Nanobody design against an Alteromonadaceae DUF2835 domain-containing protein

The target, a DUF2835 domain-containing protein from Alteromonadaceae, or possibly one domain of it: MLSSYFFTLDVSYTECQSLYSGSFFDVVLVAENGTRVQVPINLLKQHINSRGIYGRFRLLTDQNHKAIAFERLR

The starting nanobody (VHH): EVQLVESGGGVVQPGGSLRLSCAASGFSLSDGDNYWYRQAAGIERELIAAIRRSGTLNYVDSVKGRFTISRDNSENTMYLQMNSLRAEDTGLYYCATLLPVTPTFYAHYWGQGTLVTVSS

The site combined hydrophobic target residues, including Val11, Leu19, Phe24 and the strand from Val27 to Leu29, with the charged Glu15 and Arg36. The starting binder engaged it mainly through CDR3. Numbering is sequential along each chain and follows no antibody scheme. All structures and effects on binding were a model's predictions, presumably reasonable but never measured. Each candidate was built from and compared with the best design so far, called the parent.

The first candidate changed tyrosine 35 to phenylalanine in CDR1 and leucine 98 to tyrosine in CDR3. Tyr35 had no stable target contact, while Leu98 rested against target Val28. For binding, the pair was predicted to be very harmful. No reliable complex emerged, so crowding by the larger ring at 98 was only a possible cause.

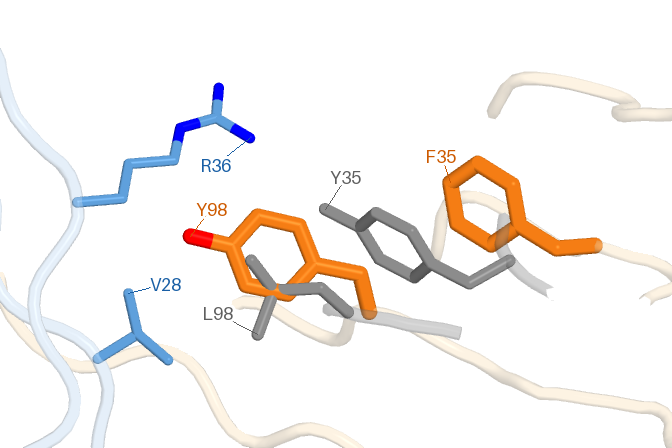
Leucine 98 to tyrosine and tyrosine 35 to phenylalanine, with old side chains gray, new ones orange, and target Val28 and Arg36 blue. The close-ups each come from a single predicted structure, whose polar contacts are dashed; some don't hold up in repeat predictions, and the text doesn't count them.

Next came threonine 104 to alanine and phenylalanine 105 to histidine. Thr104 touched target Val11 and hydrogen-bonded to Glu15, and Phe105 lay among target Val11, Glu15, Leu19, Val27 and Leu29. With these changes, recognition was expected to deteriorate sharply. The binder could not be placed with confidence. Removing a hydrogen-bonding hydroxyl while putting a polar ring in a largely hydrophobic patch may have been too disruptive.

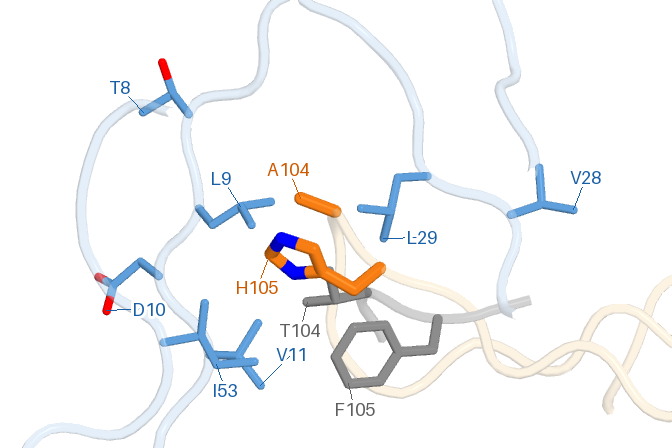
Threonine 104 to alanine and phenylalanine 105 to histidine, with target Val11, Val28 and Leu29.

The third candidate changed leucine 98 to aspartate and alanine 107 to leucine. The old residues touched target Val28 and Phe24, respectively. In the model, the pair appeared to boost binding, and this candidate became the parent. Asp98 formed a salt bridge with target Arg36, which lost its bridge to binder Asp33, and Leu107 settled against target Phe25 and Val27. The whole binder shifted: its Val101 moved from target Phe24 to Glu15, its Thr102 lost a hydrogen bond to that glutamate, and its N-terminus reached target Gly22 and Ser23. Charge pairing and added hydrophobic burial could both have helped.

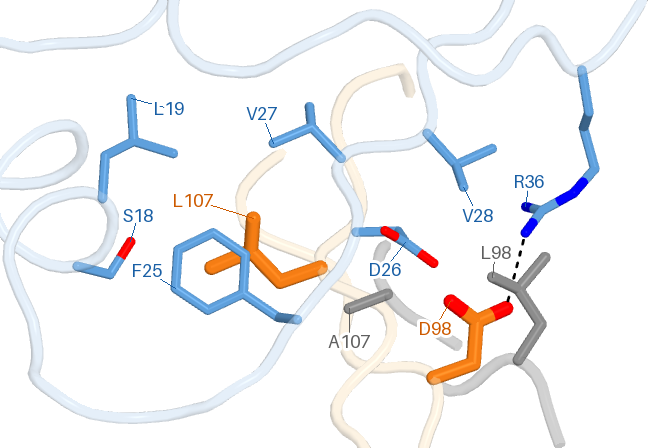
Leucine 98 to aspartate and alanine 107 to leucine, with target Phe25, Val27 and Arg36.

Arginine 52 to phenylalanine, in CDR2, was paired with histidine 108 to aspartate. Arg52 had no lasting target contact, and His108 shared a backbone hydrogen bond with target Asp26. The computed effect on binding was severely harmful. No dependable arrangement was found, though a carboxylate beside target Asp26 could plausibly have been repelled.

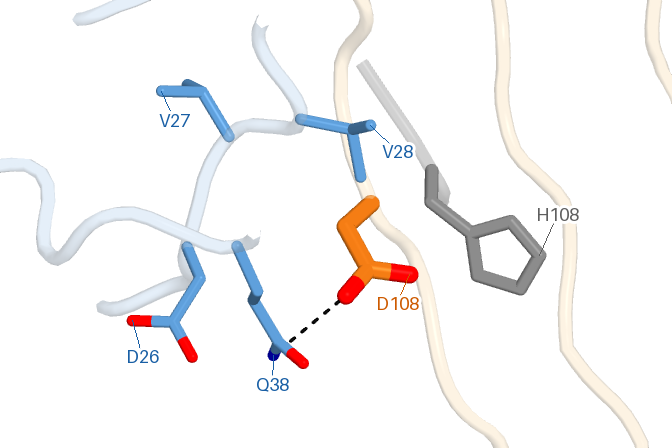
Histidine 108 to aspartate, with target Asp26, Val27, Val28 and Gln38.

Another candidate changed valine 101 to lysine and tyrosine 109 to asparagine. Val101 touched target Glu15, and Tyr109 lay against target Ser23 and Phe25. So changed, the binder was predicted to recognize the target far less well. Lys101 only grazed target Glu15 and Ser18, forming no salt bridge, and Asn109 kept only target Phe25. Binder Phe105 and Leu107 also lost contacts, suggesting looser packing along the loop.

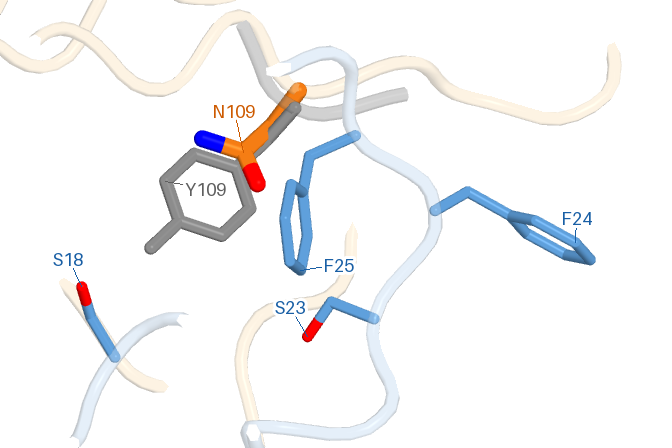
Tyrosine 109 to asparagine, with target Ser23, Phe24 and Phe25.

Valine 101 to asparagine came with threonine 104 to glutamate. In the parent, Val101 met target Glu15, while Thr104 now touched target Val30 and paired with its backbone. These changes appeared to compromise modelled binding badly. Asn101 made no stable contact, and Glu104 kept only the backbone bond. Lost nonpolar contact was a possible cause, as was added negative charge near target Asp10.

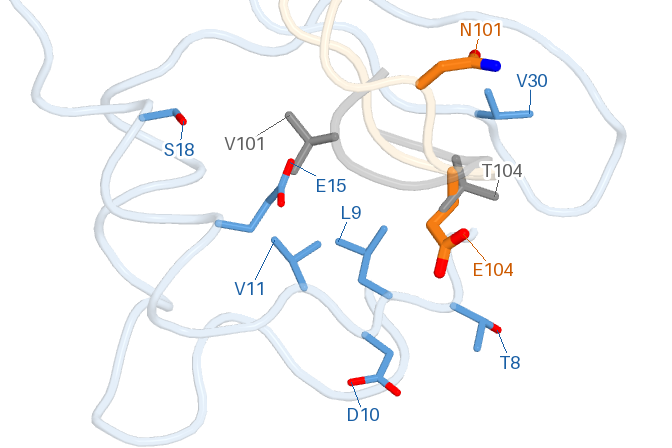
Valine 101 to asparagine and threonine 104 to glutamate, with target Asp10, Glu15 and Val30.

Threonine 102 to glutamine was tried with proline 103 to tryptophan. Thr102 rested on target Val11, and Pro103 brushed target Val30. For predicted binding, the combination was harmful. Gln102 added hydrogen bonds to target Glu15 and the Asp10 backbone, but Trp103 gained nothing, and binder Tyr106 lost its packing against target Val28. The extra bonds may not have repaid the loss of proline's rigidity.

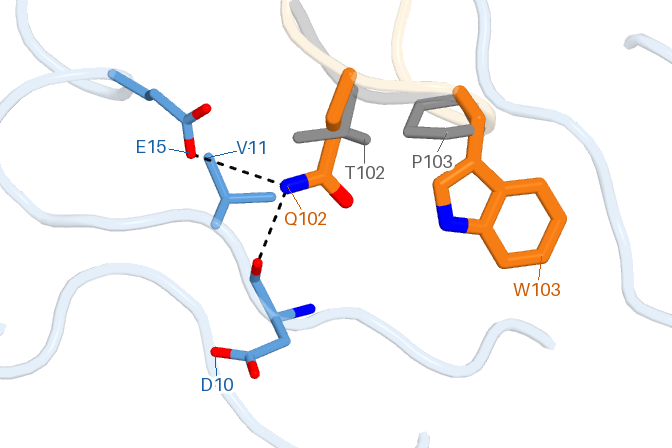
Threonine 102 to glutamine and proline 103 to tryptophan, with target Asp10, Val11 and Glu15.

The eighth candidate changed arginine 53 to lysine, in CDR2, and histidine 108 to leucine. Arg53 had no persistent target contact, and His108 paired with the backbone of target Asp26. With both changes, recognition was expected to improve, and this candidate became the parent. Lys53 likewise made no stable contact and Leu108 kept the backbone bond, so the contacts did not explain the gain.

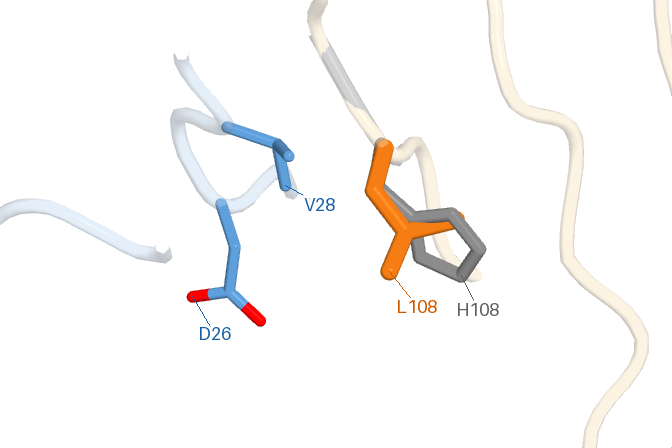
Histidine 108 to leucine, with target Asp26 and Val28.

Threonine 104 to isoleucine and tyrosine 109 to alanine followed. Thr104 lay on target Val30, and Tyr109 on target Ser23 and Phe25. In the prediction, the pair appeared to weaken binding greatly. Ile104 preserved threonine's contacts, but Ala109 lost target Ser23, and binder Thr102, Tyr106 and Leu107 all lost packing. Removing the ring or enlarging residue 104 may have unsettled the loop.

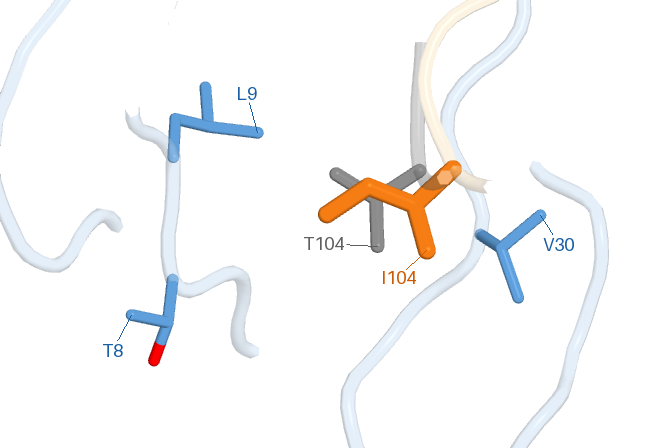
Threonine 104 to isoleucine, with target Thr8, Leu9 and Val30.

Leucine 107 to isoleucine was combined with leucine 108 to valine. Leu107 touched target Phe25 and Val27, and Leu108 bonded to the target Asp26 backbone. The modelled effect on binding was unfavorable. Val108 kept that bond, but Ile107 traded target Val27 for Ser18, and binder Val2 and Tyr109 moved from target Ser23 to Ser21. Side chains branched close to the backbone perhaps fitted this stretch less well.

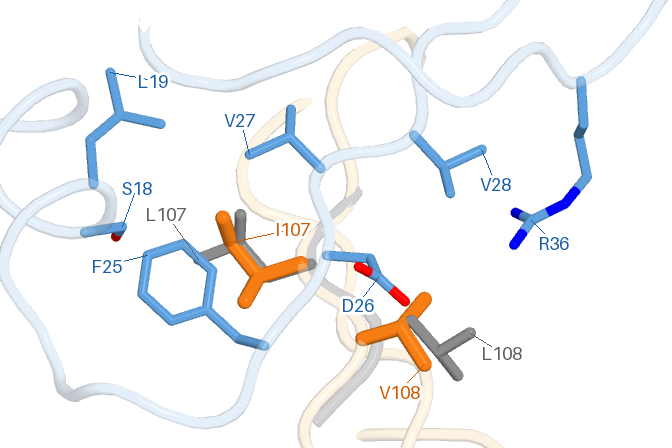
Leucine 107 to isoleucine and leucine 108 to valine, with target Ser18, Phe25, Asp26 and Val27.

The next candidate changed threonine 104 to glutamate and phenylalanine 105 to isoleucine. Thr104 touched target Val30, and Phe105 occupied a pocket of target Val11, Leu19, Val27, Leu29 and Leu44. Once these changes were made, predicted recognition deteriorated steeply. Ile105 reached only target Leu29 and Leu44, while Glu104 kept its backbone bond but leaned on target Leu9. Glutamate at 104 had now featured in two large losses, so the emptier pocket was not necessarily responsible.

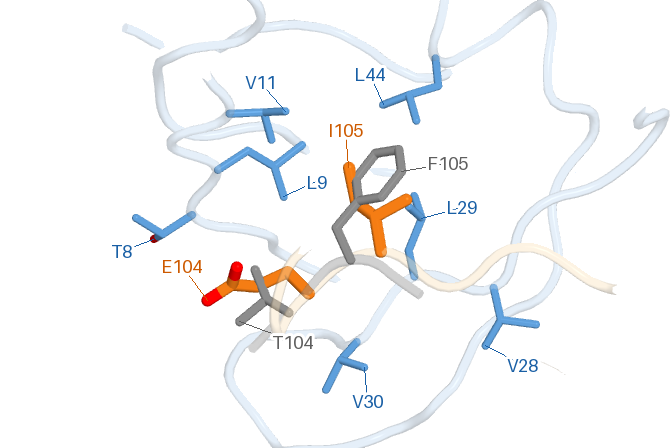
Threonine 104 to glutamate and phenylalanine 105 to isoleucine, with target Leu9, Leu29, Val30 and Leu44.

Threonine 102 to tyrosine accompanied tyrosine 106 to phenylalanine. Thr102 touched target Val11, and Tyr106 lay across target Val28 and Val30, pairing with the Val28 backbone. The changes appeared to compromise computed binding. Tyr102 added packing and a hydrogen bond at target Asp10, while Phe106 kept the backbone pairing but no longer packed against target Val28. As with glutamine, a larger residue at 102 may have drawn the loop out of its better fit.

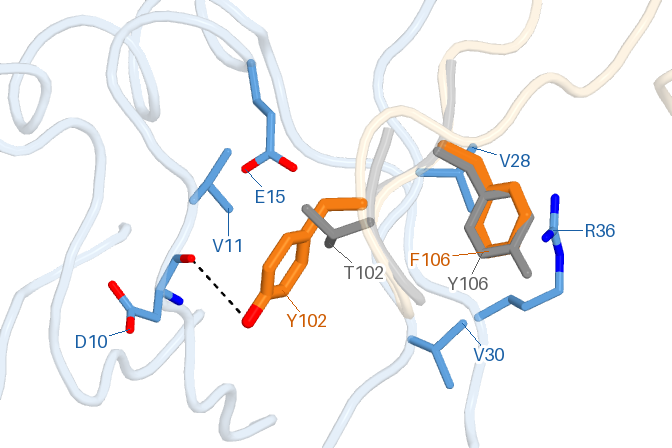
Threonine 102 to tyrosine and tyrosine 106 to phenylalanine, with target Asp10, Val11, Val28 and Val30.

Proline 103 to lysine was paired with phenylalanine 105 to tryptophan. Pro103 skimmed target Val30, and Phe105 sat in the hydrophobic pocket. For binding, the pair was predicted to be highly damaging. Lys103 stayed peripheral, while Trp105 kept the pocket contacts and also reached target Ile53. The contacts did not account for the loss, though crowding or a more flexible loop might have.

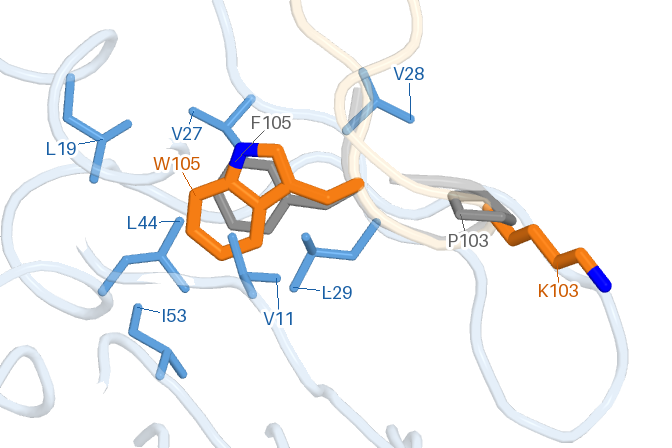
Proline 103 to lysine and phenylalanine 105 to tryptophan, with target Leu19, Leu29, Leu44 and Ile53.

Threonine 104 to tryptophan and phenylalanine 105 to tyrosine replaced the residues on target Val30 and in the pocket, respectively. With this pair, recognition was expected to fall greatly. Trp104 kept threonine's contacts, Tyr105 gained a hydrogen bond to target Ser18 but lost Leu44, and binder Thr102 left target Val11. Bulk at 104 or a hydroxyl in hydrophobic surroundings could have been costly.

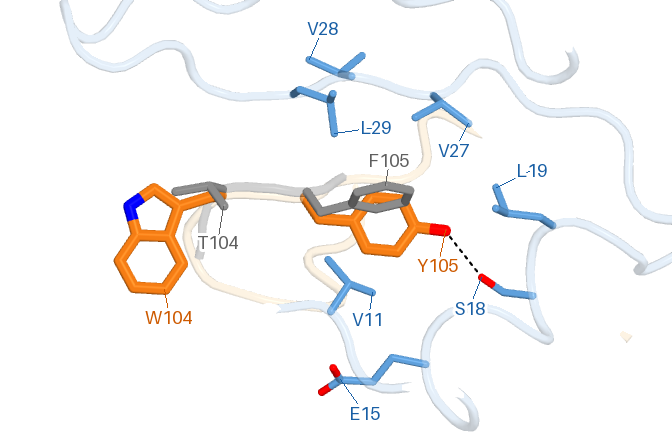
Threonine 104 to tryptophan and phenylalanine 105 to tyrosine, with target Val11, Ser18, Leu19 and Leu29.

Aspartate 98 to glutamine came with valine 101 to tyrosine. Asp98 formed the salt bridge to target Arg36, and Val101 touched target Glu15. In the model, the changes appeared to compromise binding severely. Gln98 and binder Tyr106 hydrogen-bonded to target Arg36, Tyr101 moved to target Ser18, and binder Thr102 and Phe105 lost some packing. Neutral hydrogen bonds were probably a poor substitute for the charge pair.

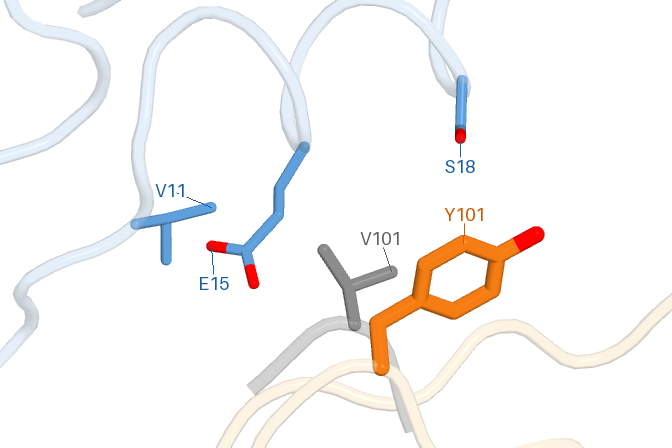
Valine 101 to tyrosine, with target Val11, Glu15 and Ser18.

Phenylalanine 105 to threonine was tried with leucine 108 to phenylalanine. Phe105 filled the pocket, and Leu108 paired with the target Asp26 backbone. For predicted binding, the combination was essentially inconsequential, and the parent was kept. Thr105 touched only target Leu29, Phe108 kept the backbone bond, and packing thinned elsewhere. The contacts did not explain this tolerance. Either the ring at 105 was dispensable or Phe108 compensated in some way.

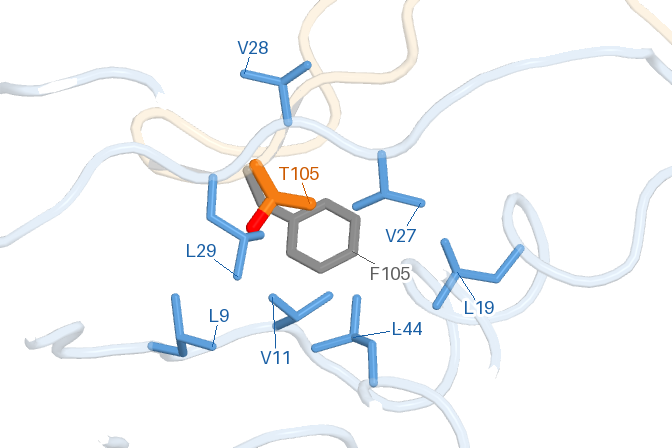
Phenylalanine 105 to threonine, with target Val11, Leu19, Val27, Leu29 and Leu44.

Valine 101 to tyrosine was then combined with leucine 108 to phenylalanine, replacing residues that met target Glu15 and the Asp26 backbone. With these changes, recognition was expected to continue about unaltered, and the parent stayed. Tyr101 again lay on target Ser18, Phe108 kept its backbone bond, and binder Phe105 lost target Leu44. This pointed to Gln98 as the cause of the earlier loss with Tyr101, unless Phe108 was masking a cost here.

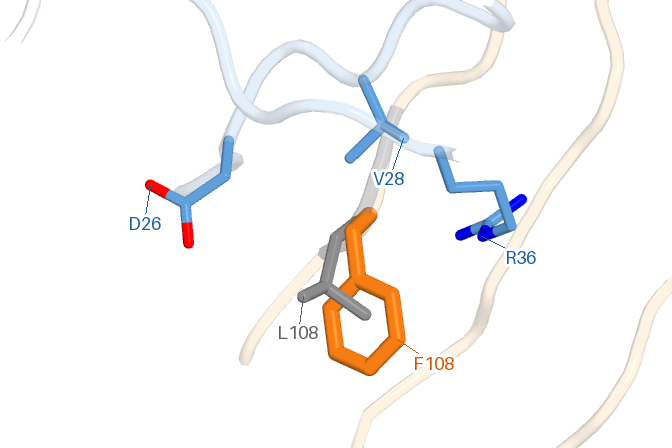
Leucine 108 to phenylalanine, with target Asp26, Val28 and Arg36.

Phenylalanine 105 to methionine accompanied leucine 107 to tyrosine. Phe105 occupied the pocket, and Leu107 touched target Phe25 and Val27. The pair appeared to reduce modelled binding. Met105 lost target Leu19 and Leu44, while Tyr107 reached target Leu19 and hydrogen-bonded to Ser18. Binder Thr104 and Tyr106 lost packing, so accommodating the larger ring may have disturbed the fit along the target strand.

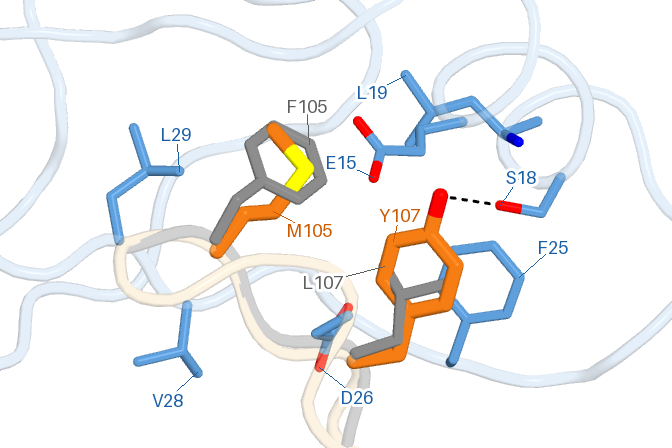
Phenylalanine 105 to methionine and leucine 107 to tyrosine, with target Ser18, Leu19, Phe25 and Leu29.

Aspartate 98 to serine was paired with tyrosine 109 to leucine. Asp98 bridged to target Arg36, and Tyr109 rested on target Ser23 and Phe25. For binding, these changes were computed to be harmful. Ser98 had no stable contact, and both Leu109 and binder Leu107 left their former partners for target Phe24. The missing salt bridge and the rearranged packing were both plausible causes.

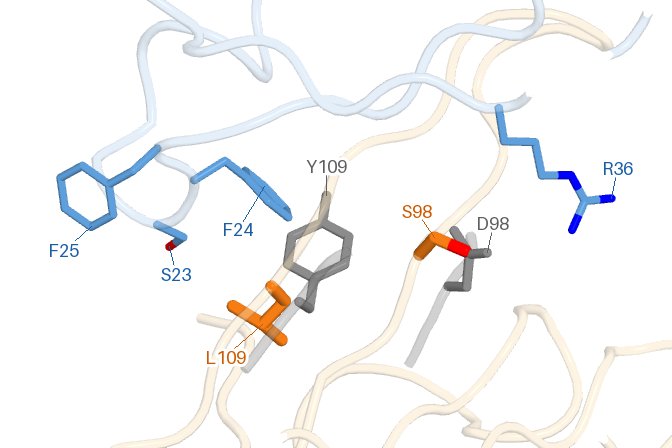
Aspartate 98 to serine and tyrosine 109 to leucine, with target Ser23, Phe24, Phe25 and Arg36.

The best design was the eighth candidate, carrying arginine 53 to lysine, leucine 98 to aspartate, alanine 107 to leucine and histidine 108 to leucine. It was predicted to bind far better than the start, with moderate confidence in the modelled interface.

Its sequence: EVQLVESGGGVVQPGGSLRLSCAASGFSLSDGDNYWYRQAAGIERELIAAIRKSGTLNYVDSVKGRFTISRDNSENTMYLQMNSLRAEDTGLYYCATDLPVTPTFYLLYWGQGTLVTVSS

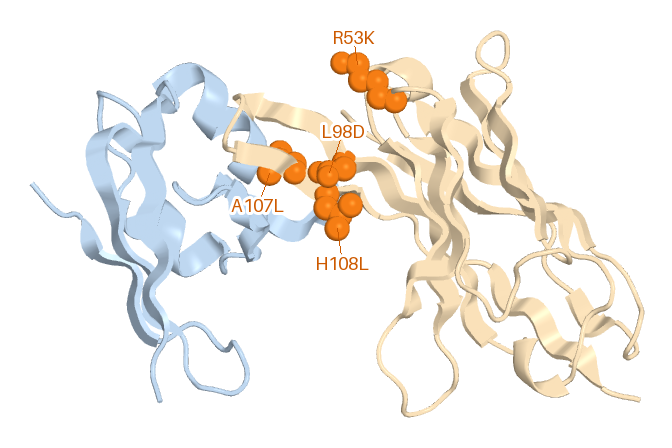
The whole final complex, with the target pale blue, the binder pale orange, and side chains that differ from the start as orange spheres.

Overall, the predictions favored a CDR3 running alongside the target strand, with the backbones of binder Thr104, Tyr106, Leu108 and framework Trp110 bonded to target Val30, Val28, Asp26 and Phe24, respectively. On the binder, they favored aspartate at 98 facing target Arg36, leucine at 107 against target Phe25 and Val27, a hydrophobic residue at 108, and tyrosine at 109 over target Ser23 and Phe25. Phenylalanine at 105 suited the hydrophobic pocket, although threonine was tolerated alongside Phe108. Valine at 101, or tyrosine alongside Phe108, was acceptable, and no replacement of the compact Thr102, Pro103 or Thr104 matched its parent.

The predictions disfavored binders with acidic residues at 104 or 108, lysine or asparagine at 101, no charge at 98, or no ring at 109. Extra hydrogen bonds from larger residues at 102, 105 or 107 brought no predicted gain. Because every candidate carried two changes, these preferences for single positions remained inferences.